# Interface substitutions in a minibinder against a BcepMu gp16 family protein

The starting design is a 75-residue minibinder that lays two helices against its target, a phage-associated protein of the BcepMu gp16 family. All structures, and the effect of every sequence change, are inferred from computational predictions rather than measured.

Target sequence: MKIDNANHIHAALRAQGMSCRAWGIEHGYHPRTVLDCIKAFAPNMKRKPKRPLSRQIVADLSKTIGVDLLGEENE

Starting design: MNLSKKIRKILKVFEDSVKNTYEDYRKEGKSFEEFERAMRGDFEYLKNKYKDDPELVRELEKVLEFYLKKYKALQ

A model of the two together, with the target as the first chain:
Amino acid sequence: MKIDNANHIHAALRAQGMSCRAWGIEHGYHPRTVLDCIKAFAPNMKRKPKRPLSRQIVADLSKTIGVDLLGEENE
Amino acid sequence: MNLSKKIRKILKVFEDSVKNTYEDYRKEGKSFEEFERAMRGDFEYLKNKYKDDPELVRELEKVLEFYLKKYKALQ
Repeated sequence: MKIDNANHIHAALRAQGMSCRAWGIEHGYHPRTVLDCIKAFAPNMKRKPKRPLSRQIVADLSKTIGVDLLGEENE
Repeated sequence: MNLSKKIRKILKVFEDSVKNTYEDYRKEGKSFEEFERAMRGDFEYLKNKYKDDPELVRELEKVLEFYLKKYKALQ
């Protein structure tokens, strides 16, 4: 699956049967924070998180969906 | 990790998610049925994920049913 924008990230989570809300709850993150991170740091936004919590969330999302969203090496 | 602390955190985040999602759906003009479907979906995912912790699942269900009843009465 191509992961470029926030909708693609949501679709990748839904392919595993979960909303970003459920994913956040499972990982101990507040769902609003997860939603904000997906919106702000999807690949098409060309932004990388700087704050520790945001970096942690994006790293964990990357692990779940199998794509490096922190990625210094984009395709 | 303290199981009681973990349970309290998960329950609080789930409760906040239910309340925030209700407000979001109301602002977007989505139906109560759509809201209920979304929240039950999130719960079913978490129920399966935490199937080895029936106390947590029971508490999650209590939170879900409480708010579904509360918000349905407001319709």

On binder helix 1, Val13 and Phe14 rest against the target's Ile25, Val13 and Ser17 against its Pro31, and Asp16 against its His30. Binder Lys9 hydrogen-bonds to the backbone of target Gly28, and binder Asp24 forms a salt bridge with target Arg32. Helix 2 covers the target's Gly17–Glu26 stretch with Met39, Asp42, Tyr45, Leu46, Lys49 and Tyr50.

Each mutant is made from, and compared with, the working design: the best sequence so far, initially the starting design.

## Helix 2 and the target's Gly17–Glu26 stretch

With the working design as the baseline, threonine in place of binder Tyr45 sharply lowers predicted affinity. The tyrosine lies across target Gly17, Met18, Ala22 and Glu26 and hydrogen-bonds to Glu26. Threonine also has a hydroxyl but is probably too short to span this surface, and the mutant cannot be placed reliably on the target.

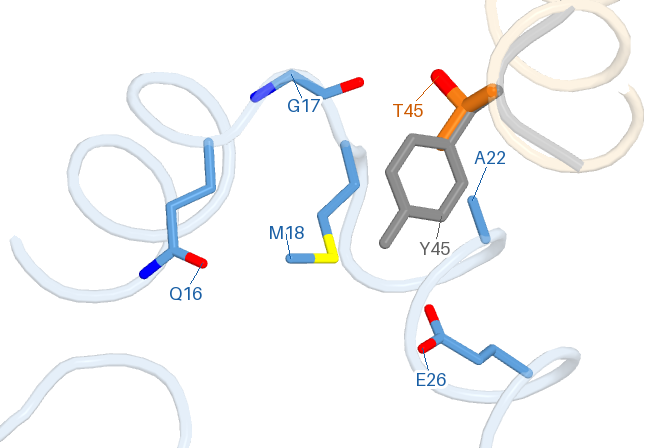
Threonine (orange) in place of Tyr45 (gray), overlaid on the working design's pose, with target Gly17, Met18, Ala22 and Glu26 in blue. The close-ups each come from a single predicted structure, whose polar contacts are dashed; the text follows the consensus of the predictions, so the two can differ.

Methionine in place of Tyr45 is predicted to be detrimental to binding. The loss is smaller than with threonine, although the binding mode is again uncertain. A long nonpolar chain may replace some of the ring's packing, but it has no hydroxyl to offer target Glu26. Tyr45 stays.

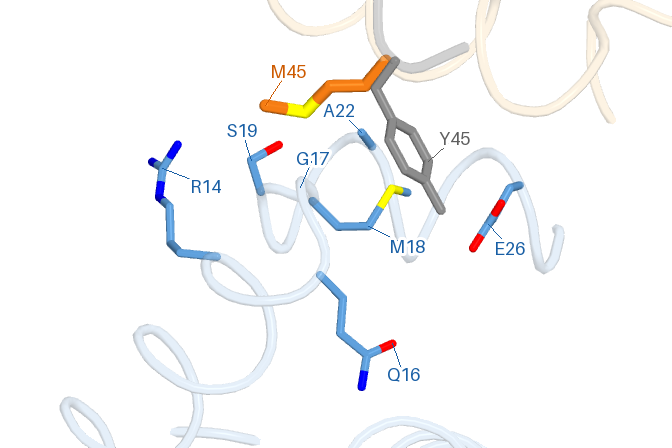
Methionine in place of Tyr45, with target Gly17, Met18, Ala22 and Glu26.

The modeled complex suggests that tyrosine in place of binder Asp42 greatly loosens binding. The aspartate hydrogen-bonds to target Ser19 and forms a salt bridge with target Arg21. No dependable arrangement emerges for the mutant, plausibly because a bulky neutral ring cannot stand in for a compact negative charge.

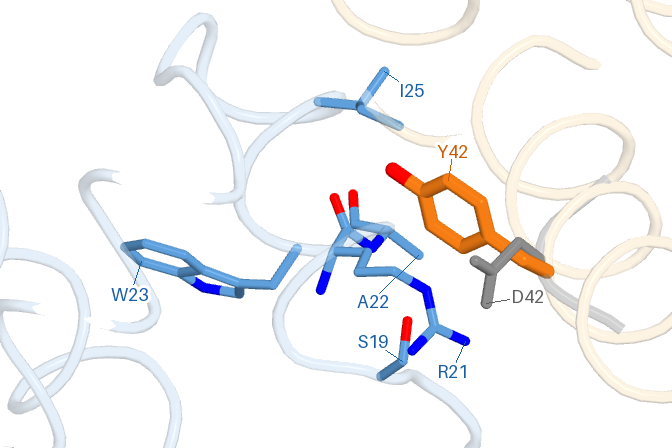
Tyrosine in place of Asp42, overlaid on the working design's pose, with target Ser19, Arg21 and Ala22.

## Helix 1 near the target's Pro31

For methionine in place of binder Asn20, predicted affinity shows a large improvement over the working design. The asparagine only grazes target His30, whereas methionine nestles among target Arg21, Pro31, Arg32 and Leu35. Its flexible nonpolar chain probably suits a surface formed by proline, leucine and the hydrocarbon stems of the arginines. Met20 enters the working design.

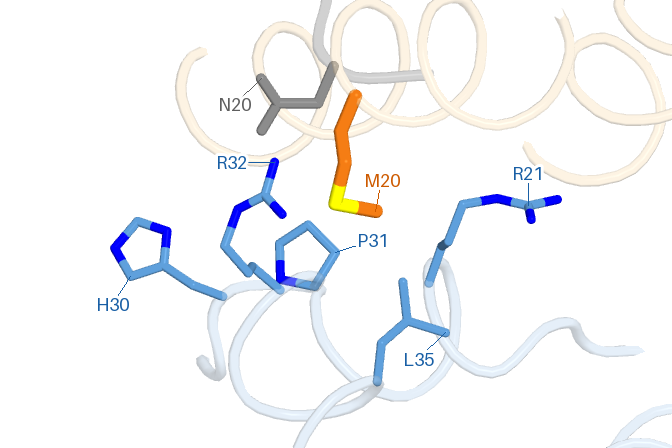
Methionine in place of Asn20, with target Arg21, His30, Pro31, Arg32 and Leu35.

Tyrosine in place of binder Ser17 is, by the prediction, a severe impairment. The small serine sits directly against target Pro31. A rigid aromatic ring may not fit between the two proteins here, though the mutant's placement is too uncertain to show a clash.

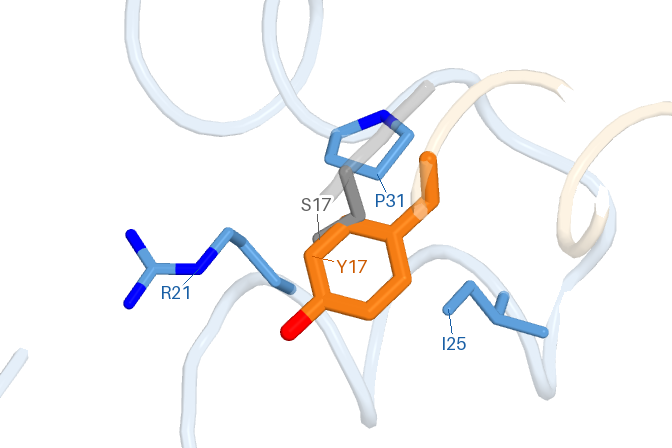
Tyrosine in place of Ser17, with target Arg21, Ile25 and Pro31.

Given asparagine in place of Ser17, binding is expected to be greatly diminished. This mutant also lacks a well-defined docking geometry. Asparagine is much smaller than tyrosine, so the difficulty may lie in burying its polar amide against target Pro31 without hydrogen-bond partners. Ser17 is retained.

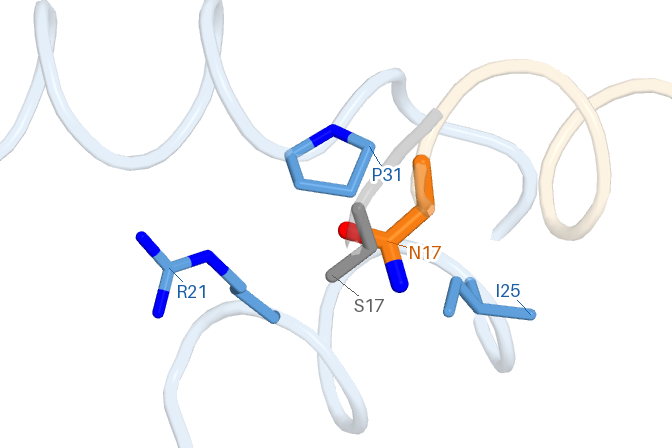
Asparagine in place of Ser17, with target Arg21, Ile25 and Pro31.

## Both helices around the target's Arg21, Ile25 and Pro31

Against the working design, glutamate in place of Asp42 on binder helix 2 strongly lowers computed affinity. The charge is unchanged, yet the complex is no longer predicted with confidence. Together with the tyrosine mutant, this suggests that pairing with target Ser19 and Arg21 depends on a carboxylate held at aspartate's shorter reach.

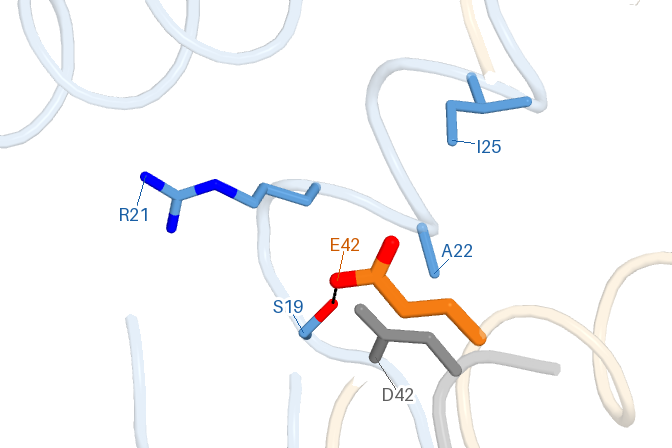
Glutamate in place of Asp42, with target Ser19, Arg21 and Ala22.

Tryptophan in place of Phe14 on binder helix 1 is likely, as modeled, to be detrimental to binding. Either ring rests on target Ile25, but in the mutant binder Met20 loses its contact with target Arg21. The larger ring gains no new partner and may shift the helix enough to disturb packing further along.

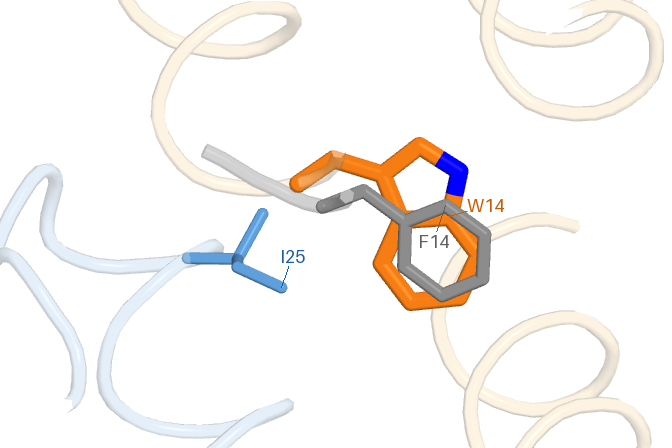
Tryptophan in place of Phe14, with target Ile25.

The modeled complex indicates that threonine in place of Asp16 on binder helix 1 loosens binding. In the working design the aspartate only brushes target His30. Threonine settles against target Pro31 instead, while binder Met20 parts from target Arg21. The new contact apparently does not repay what is lost, and Asp16 stays.

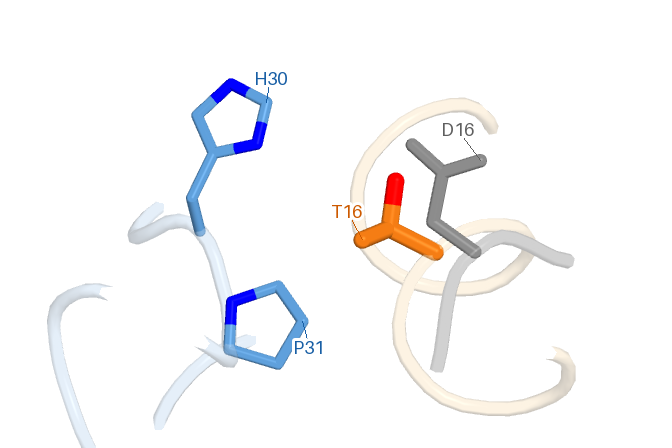
Threonine in place of Asp16, with target His30 and Pro31.

For phenylalanine in place of binder Tyr45, predicted affinity shows a steep decline. The ring still meets target Met18 and Ala22, but the hydrogen bond to Glu26 and the contact with Gly17 disappear. Because the two side chains differ only by a hydroxyl, this mutant points to that group as a major part of the tyrosine's contribution.

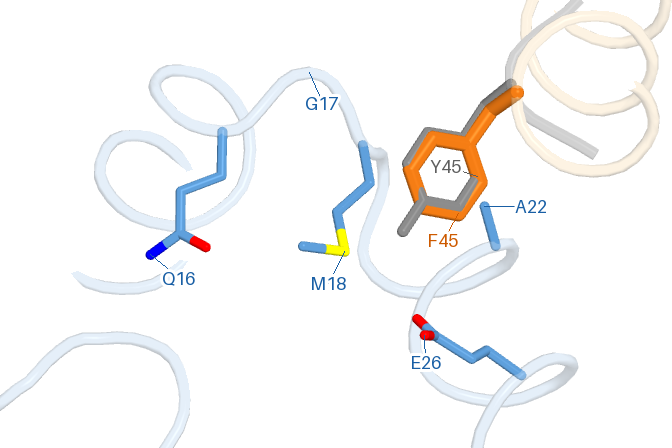
Phenylalanine in place of Tyr45, with target Gly17, Met18, Ala22 and Glu26.

Serine in place of binder Met20 is computed to be a probable impairment. Methionine's packing against target Arg21, Pro31, Arg32 and Leu35 shrinks to a marginal touch on Arg32. Binder Asp42 gains packing against target Arg21, without making up the difference. Like the original asparagine, serine seems too short and polar for this patch.

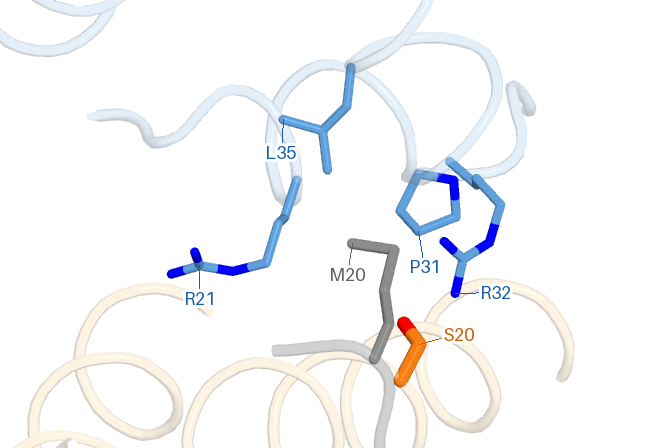
Serine in place of Met20, with target Arg21, Pro31, Arg32 and Leu35.

Given histidine in place of binder Phe14, much weaker binding is expected. Phenylalanine gives target Ile25 a wholly nonpolar partner, and the mutant, with its smaller and more polar ring, has no trustworthy bound structure. With tryptophan also disfavored, both the size and the hydrophobicity of the ring appear to matter.

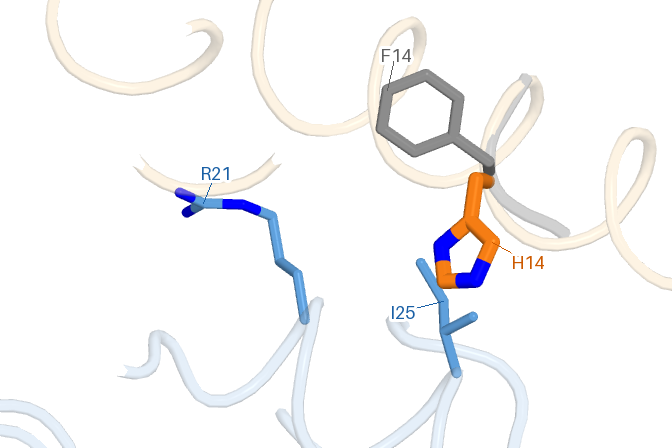
Histidine in place of Phe14, overlaid on the working design's pose, with target Arg21 and Ile25.

Methionine in place of binder Ser17 keeps predicted affinity at about the baseline. It extends beyond target Pro31 to Arg21 and Ile25, and binder Asp42 gains contact with target Ala22. However, binder Val13 loses target Ile25, and binder Met20 and Met39 lose target Arg21. The flexible chain seems to fit by taking over surface from its neighbors, so there is no clear net gain and Ser17 stays.

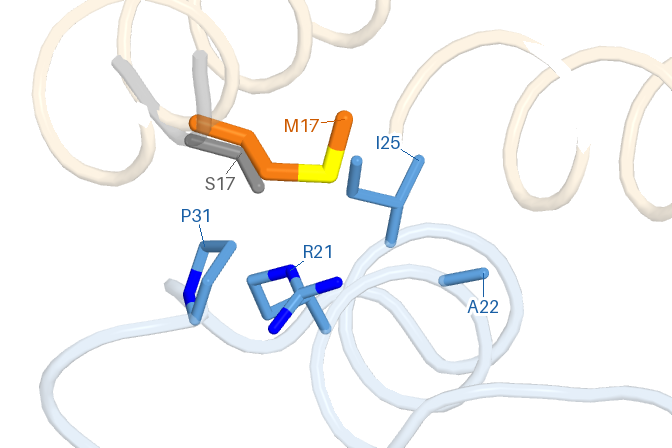
Methionine in place of Ser17, with target Arg21, Ala22, Ile25 and Pro31.

## The rim of the interface

Asparagine in place of Asp24 on binder helix 1 is predicted to be detrimental to binding. Both residues make only glancing contact with target Leu35, so the contacts do not explain the result. The starting design's salt bridge to target Arg32 suggests that the negative charge may still help at a distance.

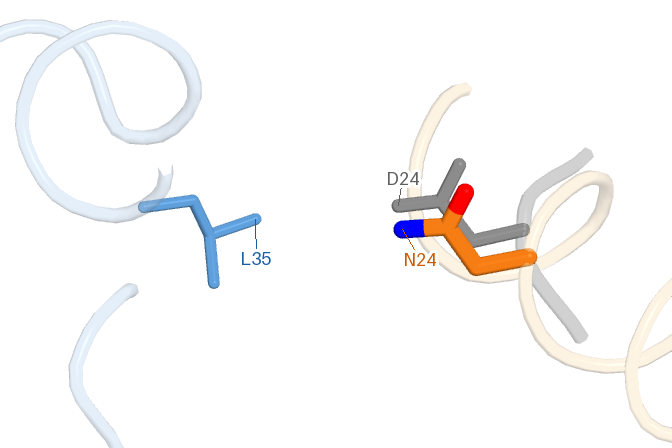
Asparagine in place of Asp24, with target Leu35.

Modeling suggests that leucine in place of Ala38 on binder helix 2 loosens binding severely. The alanine scarcely reaches target Arg21, and the mutant's position on the target is unresolved. One possibility is that a branched side chain crowds this arginine, the salt-bridge partner of binder Asp42.

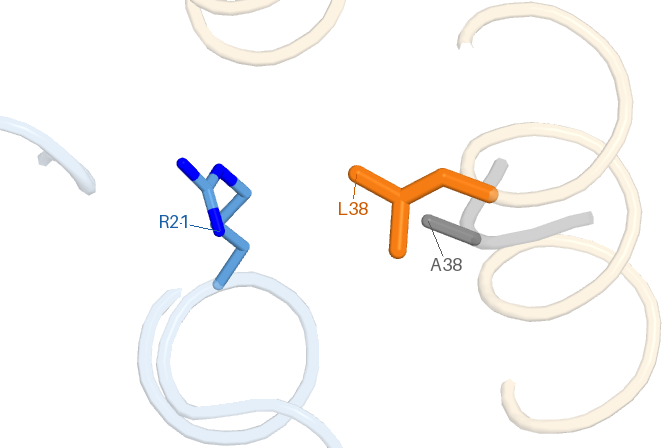
Leucine in place of Ala38, with target Arg21.

For phenylalanine in place of Tyr50 on binder helix 2, predicted affinity shows an improvement. The tyrosine hydrogen-bonds to the backbone of target Glu26 in the starting design, but only skims Ile25 and Glu26 in the working design. Phenylalanine likewise just skims Glu26. Elsewhere, binder Asp42 gains packing against target Ala22 and binder Leu46 against target Glu26, while binder Met20 loses target Arg21. Removing a little-used hydroxyl may let helix 2 sit closer. Phe50 is carried forward alongside Met20.

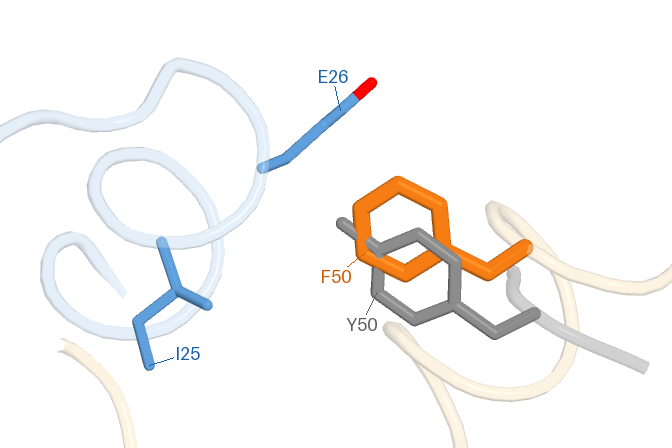
Phenylalanine in place of Tyr50, with target Ile25 and Glu26.

## The target-facing sides of helices 1 and 2

Phenylalanine in place of binder Ser17 registers in the prediction as a major impairment. The serine now lies against both Ile25 and Pro31 of the target, and the mutant yields no reliable complex. Since tyrosine fares similarly, the rigid ring is a likelier obstacle than tyrosine's hydroxyl.

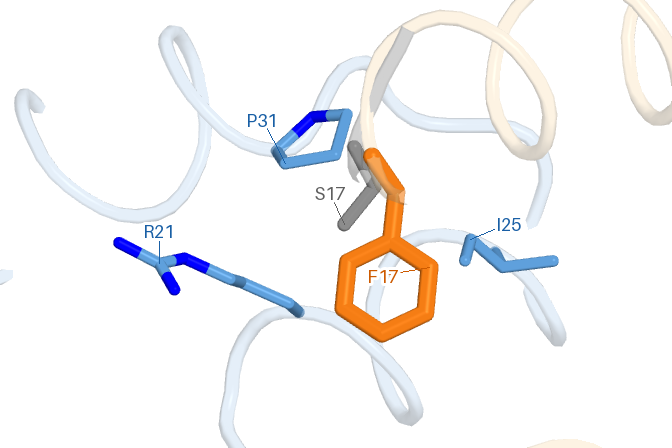
Phenylalanine in place of Ser17, with target Arg21, Ile25 and Pro31.

Given tryptophan in place of binder Tyr45, binding is expected to be greatly diminished. Tyrosine covers target Gly17, Met18, Ala22 and Glu26 while hydrogen-bonding to Glu26, whereas the mutant cannot be docked with any certainty. Tryptophan is also aromatic and can donate a hydrogen bond, but its wider ring probably puts the donor in an unsuitable position.

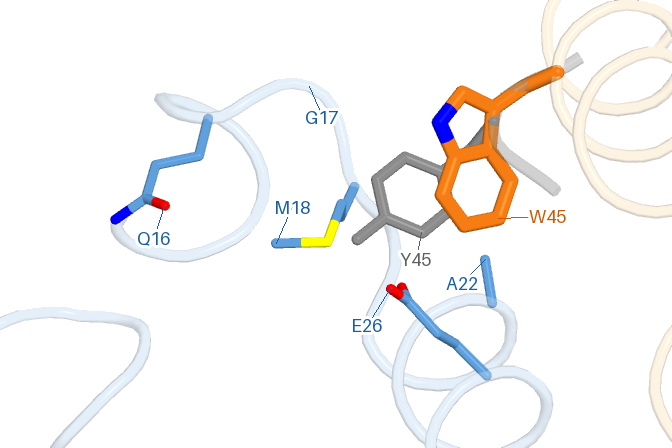
Tryptophan in place of Tyr45, with target Gly17, Met18, Ala22 and Glu26.

With the working design as the baseline, leucine in place of Val13 on binder helix 1 greatly raises predicted affinity. Valine touches target Ile25 and Tyr29; leucine keeps both and adds Gly28 and His30 in the target's loop. Binder Lys9 regains its hydrogen bond to the backbone of target Gly28, although binder Thr21 loses contact with target Arg21. The longer nonpolar side chain probably fills the space along the loop more completely. Leu13 joins the working design.

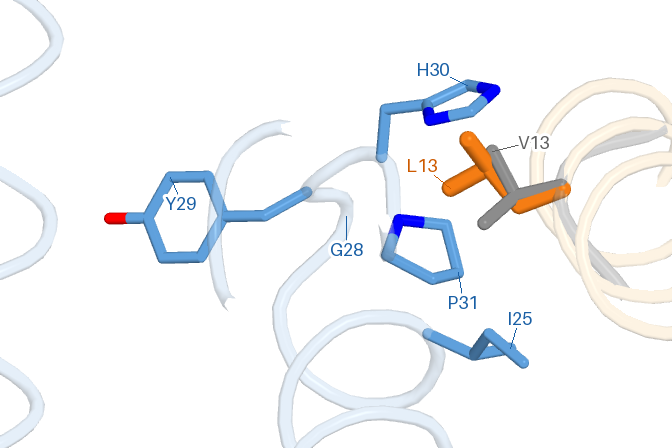
Leucine in place of Val13, with target Ile25, Gly28, Tyr29, His30 and Pro31.

## The interface as a whole

The best design overall carries leucine in place of Val13, methionine in place of Asn20 and phenylalanine in place of Tyr50. It is predicted to bind far better than the starting design, and its interface is modeled with confidence.

Final design: MNLSKKIRKILKLFEDSVKMTYEDYRKEGKSFEEFERAMRGDFEYLKNKFKDDPELVRELEKVLEFYLKKYKALQ

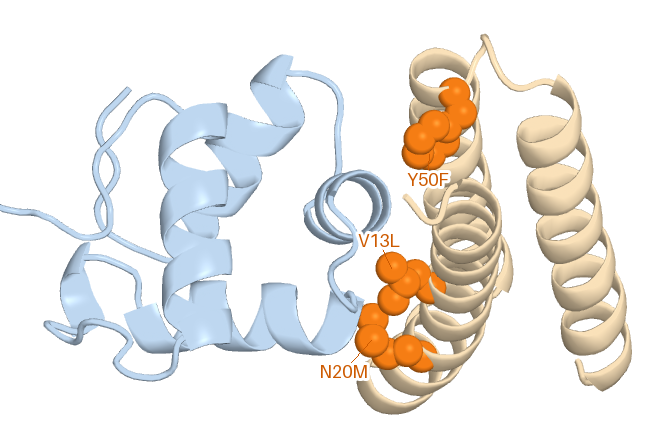
The whole final complex, with the target in pale blue, the binder in pale orange and the side chains that differ from the starting design as orange spheres.

On binder helix 1, the predictions favor nonpolar side chains of well-matched size: leucine at position 13 against the target's Ile25 and Gly28–His30 loop, phenylalanine at 14 against its Ile25, and methionine at 20 among its Arg21, Pro31, Arg32 and Leu35. Binder Lys9 and Asp16 border this packing with hydrogen bonds to target Gly28 and His30, respectively. Binder position 17 suits serine and tolerates methionine.

On helix 2, they favor precisely placed polar groups: aspartate at 42 for target Ser19 and Arg21, and tyrosine at 45, with its ring on target Met18 and Ala22 and its hydroxyl bonded to Glu26. Binder Leu46 adds packing against target Ile25 and Glu26, and binder Lys49 forms a salt bridge with that glutamate. At position 50, unlike 45, the ring does better without a hydroxyl.

The predictions disfavor every tested replacement of binder Phe14, Asp42 and Tyr45, even the conservative ones. They also weigh against an aromatic ring or asparagine at 17, a short polar residue at 20, threonine at 16, a neutral amide at 24 and the bulk of leucine at 38.